# A nanobody against a Nocardioides EfeO-type cupredoxin-like protein

The starting design was a 118-residue nanobody that sat on its target, an EfeO-type cupredoxin-like domain-containing protein from Nocardioides, mainly through CDR2. All structures and outcomes here came from computation, not from experiment.

Target: MALICLVGAALSACGTDDGSDGGSDGDQGSEEPVVVQITFEDGEVEPNGDRIEVGAGQPIDFEITADEPGAIHIHSDPEEEITYEAGTRTFEIEIARPGVVEVESHNLDQVIVQLEVK

Starting nanobody: QVQLVESGGGLVQAGGSLRLSCAASGSIFEKYDPGWYRQAPGKERELVAAISPGGTIRYYADSVKGRFTISRDNAKNTVYLQMNSLKPEDTAVYYCAALDPDSLENYWGQGTQVTVSS

Numbering is sequential along each chain and follows no antibody scheme. The binder's S52, G54 and T56 hydrogen-bonded to target E80, while its I57 lay against target I74, I82, F91 and I93. Binder R58 paired its backbone with target E92 and formed a salt bridge to E94. Each trial was made on the current lead and compared with it.

## CDR2 and the acidic strands

Trial 1 changed S to E at position 52 and Y to A at position 59, and was expected to come out far behind the starting design if tested. No reliable binding geometry emerged. A glutamate in place of the serine that bonded to target E80 could have set like charges together, although the loss of binder Y59, which grazed the target, may also have mattered.

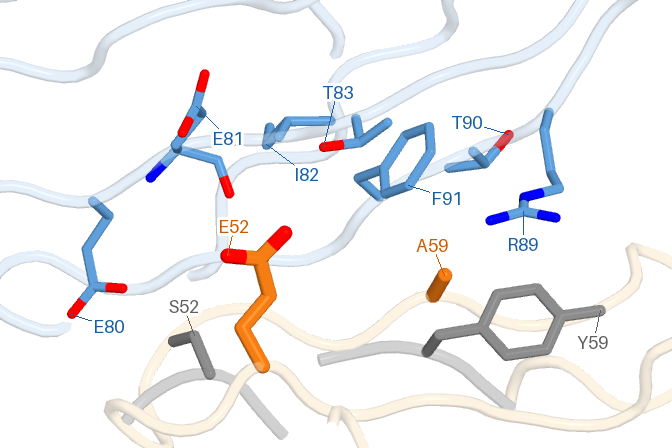
S to E at 52 and Y to A at 59 near target E80, I82 and T90, with old side chains gray, new ones orange and target residues blue. Dashes in these pictures mark polar contacts in a single prediction; the discussion ignores those that don't recur across predictions.

Trial 2, R to K at position 58, was a probable wash. The salt bridge to target E94 disappeared, the backbone pairing with E92 remained, and binder Y59 settled against target R89. The bridge seemed dispensable, and the lead was unchanged.

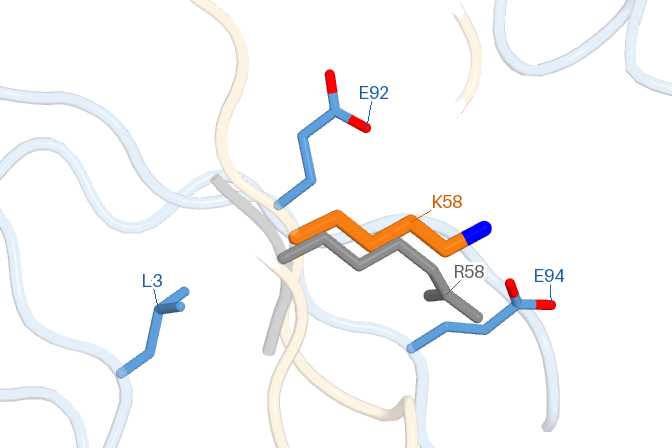
R to K at 58, with target E92 and E94.

Trial 3 changed D to S at position 33 and P to T at position 53. According to the prediction, the binder held the target better, and both mutations were carried forward. The pose shifted, and T53 hydrogen-bonded to the backbone of target E81, partly through its own backbone. Proline lacks an amide hydrogen, so replacing it plausibly allowed this pairing. S33, in CDR1, only brushed the target but removed a negative charge near an acidic surface. Either could have helped.

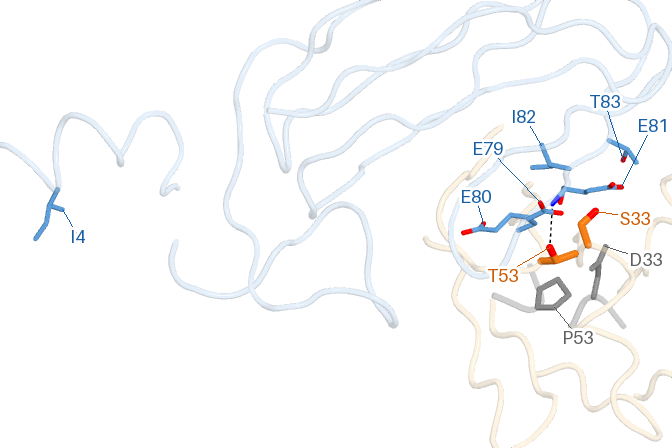
D to S at 33 and P to T at 53, with target E80, E81, I82 and T83.

Trial 4 changed I to Y at position 51 and L to Q at position 99, which in silico lowered affinity sharply. The variant found no convincing placement. The original residues had only skimmed target I82 and T83, respectively, so the contacts did not explain the loss.

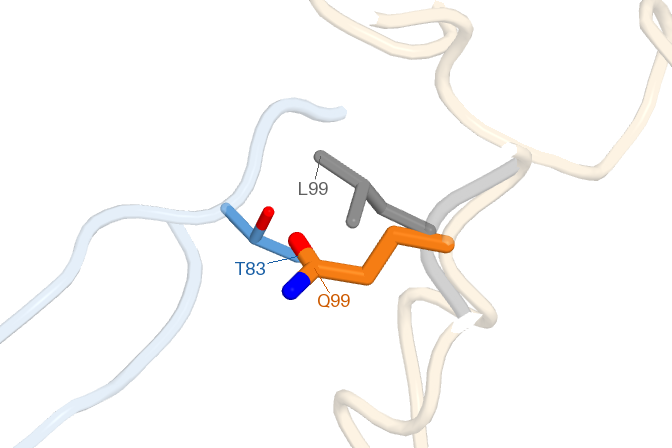
L to Q at 99 near target T83, with the variant laid onto the earlier design's pose.

Trial 5, S to G at position 52, was predicted to finish far ahead and became the current lead. The serine had bonded to target E80 and rested on I82, whereas glycine hardly touched either. Next door, however, binder T53 gained a backbone hydrogen bond to target E80 and packed against E81. Removing the side chain probably let the loop fit the strand more closely.

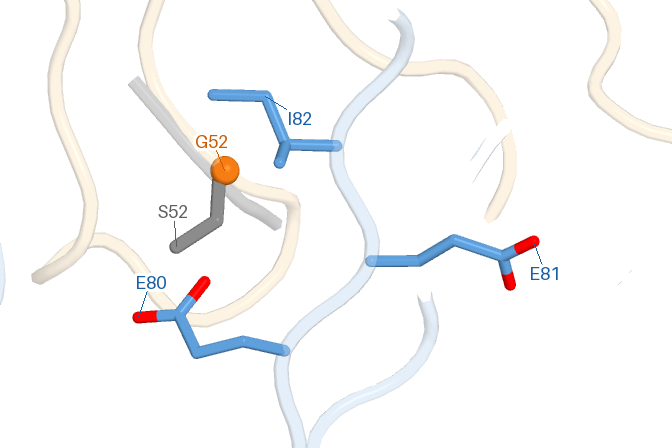
S to G at 52, with target E80, E81 and I82.

## The CDR2 turn and the hydrophobic patch

Trial 6 changed G to K at position 55 and I to Y at position 57, a probable impairment and a large one. K55 kept the backbone bond to target E80. Y57 bonded to the backbone of target E81 but gave up the isoleucine's contacts with F62 and I93, and binder T53 lost its bonds to E81. The bulky ring may have displaced the loop, though the lysine could have shared the blame.

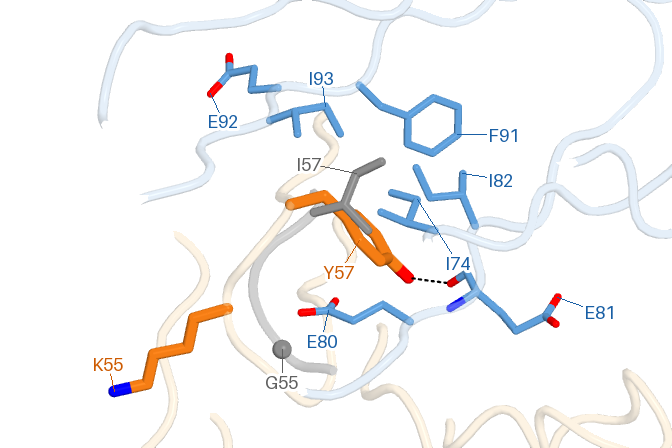
G to K at 55 and I to Y at 57, with target E80, E81, I82, F91 and I93.

Trial 7, T to R at position 56, left the binder no better or worse at holding the target, according to the prediction. Arginine reached target P78 and the backbone of D77, but the threonine's side-chain bond to E80 went, as did the backbone bond from binder T53 to E80. Gains and losses apparently cancelled, and the lead stayed.

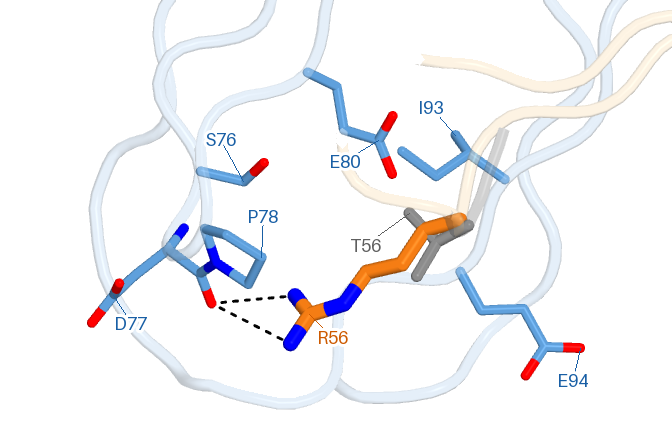
T to R at 56, with target D77, P78, E80 and I93.

Trial 8, I to L at position 57, did not appreciably alter affinity in silico and was not kept. Leucine traded target F62 for I74 and still covered I82, F91 and I93. The patch seemed to accept either branched aliphatic side chain.

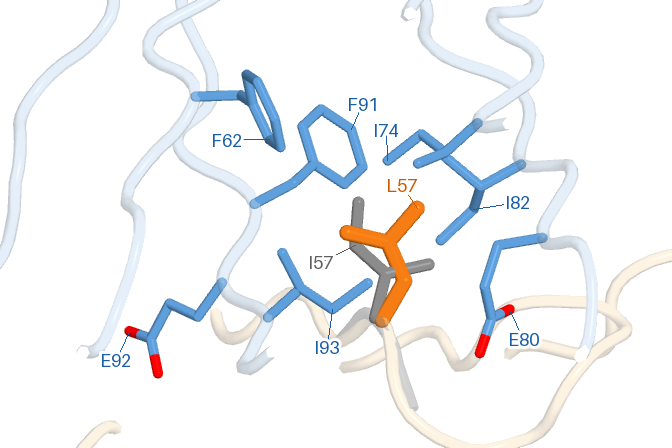
I to L at 57, with target F62, I74, I82, F91 and I93.

Trial 9 paired T to R at position 56 with N to K at position 106. It was expected to come out ahead, and both mutations entered the lead. R56 again lay on target P78 and I93. In CDR3, where the asparagine had made no lasting contact, K106 formed a salt bridge with target E85. Since the arginine alone had been neutral, the lysine was the likelier source of the gain.

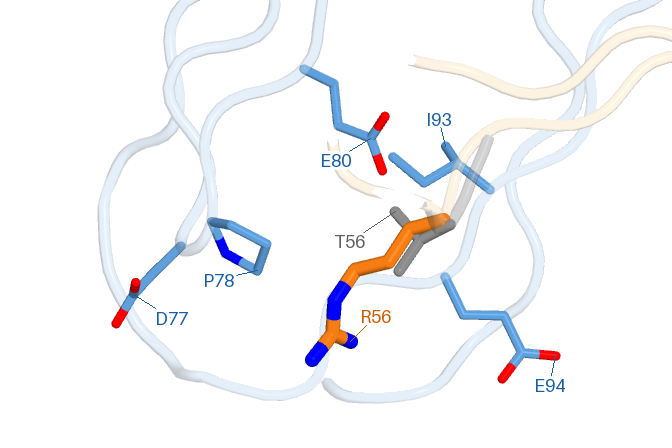
T to R at 56, with target P78, E80 and I93.

Trial 10 changed G to E at position 52 and G to N at position 54, and predicted binding was severely impaired. As in trial 1, a glutamate at 52 came with no dependable pose. Crowding and repulsion beside target E80 would fit both results, although this mutation was never tried alone.

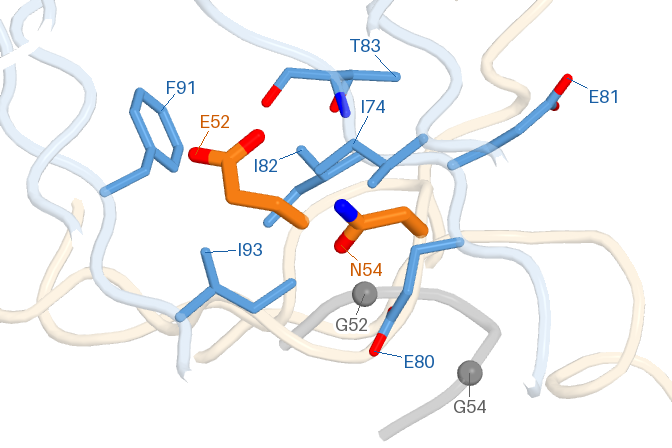
G to E at 52 and G to N at 54 near target E80, E81 and I82, with the variant laid onto the earlier design's pose.

Trial 11 changed G to A at position 54, I to L at 57, R to K at 58 and L to V at 99. The prediction was a better hold on the target, and all four were carried forward. A54 kept the backbone bond to target E80 and added packing against P78 and E80. L57 again exchanged target F62 for I74, K58 and V99 preserved their predecessors' contacts, and binder S33 engaged target T83. The mutations at 57 and 58 had been neutral alone in earlier leads, which hinted at 54 or 99 without isolating either.

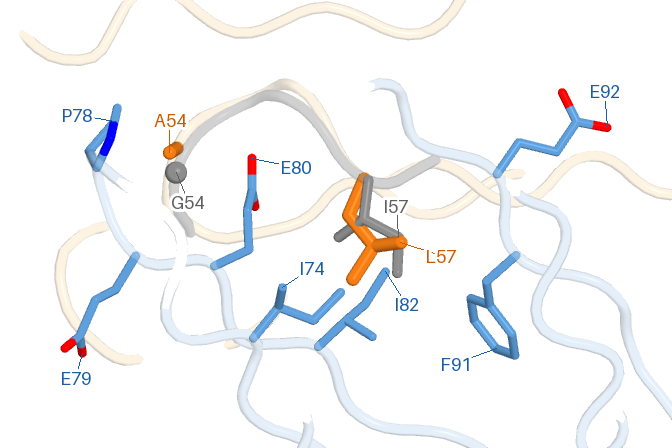
G to A at 54 and I to L at 57, with target I74, P78, E80, I82 and F91.

Trial 12 changed L to D at position 57 and K to E at position 58, lowering computed affinity greatly. D57 lost the leucine's contacts with target I74 and F91 and brought a negative charge close to E80. E58 still paired with the backbone of target E92. An acid on the hydrophobic patch was the more obvious suspect, but both mutations added negative charge against an acidic face.

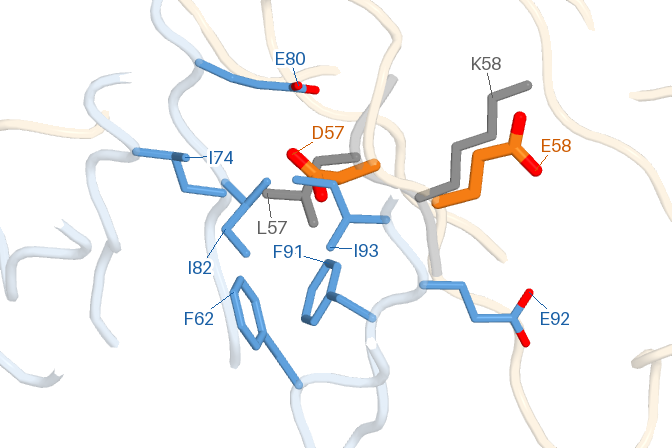
L to D at 57 and K to E at 58, with target I74, E80, F91 and E92.

## CDR3 and the margins of the site

Trial 13 changed A to I at position 50 and D to L at position 102, and was predicted to fall far behind the current lead. I50 pressed on target I82, which alanine had only grazed. L102 replaced the aspartate's hydrogen bond to target H106 with nonpolar contact, and binder Y37 lost its packing on target E85. Crowding at 50 or the missing bond at 102 may have outweighed the added packing.

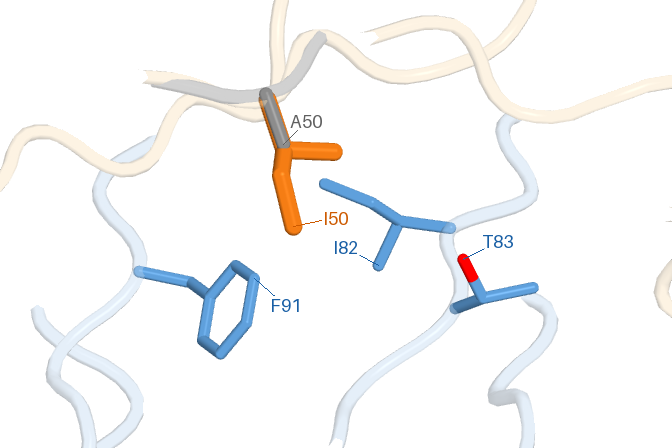
A to I at 50, with target I82, T83 and F91.

Trial 14 changed Y to L at position 59 and L to I at position 104, a probable impairment. L59 still met target R89 and F91, and I104 still met P69 and G70, so the contacts offered no clear explanation. The tyrosine's broad ring may simply have fitted better.

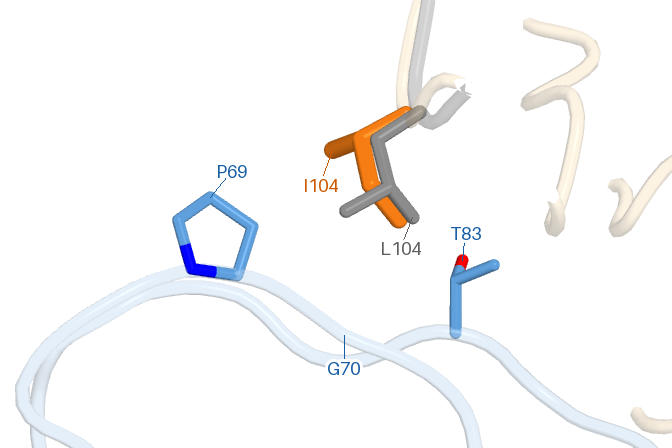
L to I at 104, with target P69 and G70.

## The loop edges along the E80 strand

Trial 15 changed A to H at position 54 and V to N at position 99. According to the prediction it held the target about equally well, and the lead stayed. H54 gave up packing on target E80 but bonded to the backbone of E79, while N99 rested on target T83 as valine had. Neither position seemed to demand a small nonpolar residue.

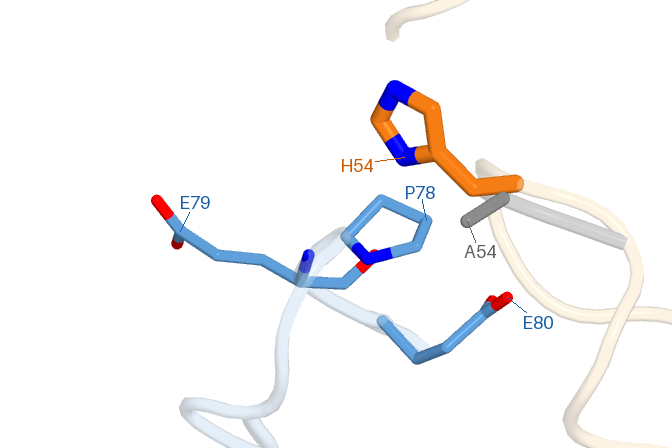
A to H at 54, with target P78, E79 and E80.

Trial 16 changed T to A at position 53 and L to Q at position 104, leaving affinity essentially unaltered in silico, and was not kept. A53 lost the threonine's side-chain contacts with target E81 but retained the backbone bonds to E80 and E81, suggesting that the main chain did most of the work. Q104 covered target P69 and G70 as leucine had.

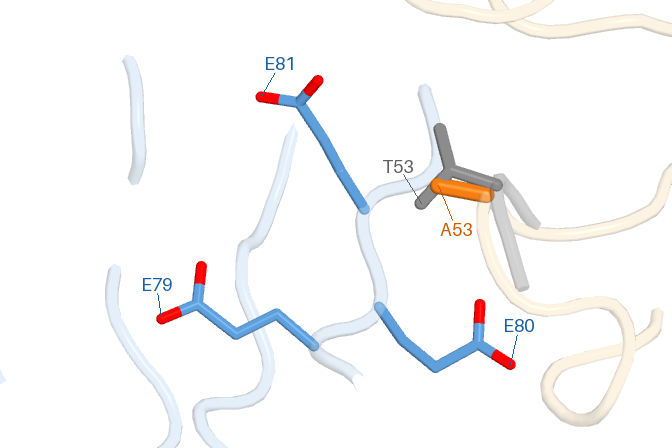
T to A at 53, with target E79, E80 and E81.

## The whole interface

The best design came from trial 11. It had a confidently modelled interface and was predicted to bind far better than the start.

Final nanobody: QVQLVESGGGLVQAGGSLRLSCAASGSIFEKYSPGWYRQAPGKERELVAAIGTAGRLKYYADSVKGRFTISRDNAKNTVYLQMNSLKPEDTAVYYCAAVDPDSLEKYWGQGTQVTVSS

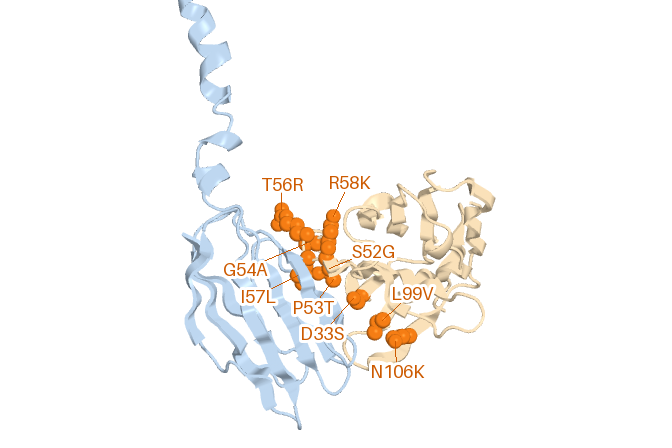
The final complex, with the target pale blue, the binder pale orange and side chains that differ from the start as orange spheres.

The predictions favored a CDR2 that addressed the target through its backbone, with binder positions 53 to 57 bonding to target E80, 53 pairing with E81, and 58 pairing with E92. This worked best with glycine at 52 and a non-proline residue at 53, while 54, 56 and 58 tolerated some variety. Position 57 called for leucine or isoleucine against target I74, I82, F91 and I93. Around that core, the favored binder had S33 on target T83, Y59 on R89 and F91, D102 bonded to H106, and K106 bridging to E85.

The predictions argued against acids at binder positions 52, 57 and 58, tyrosine at 57, and extra bulk at 50 or 51, although each of these was seen only alongside another mutation.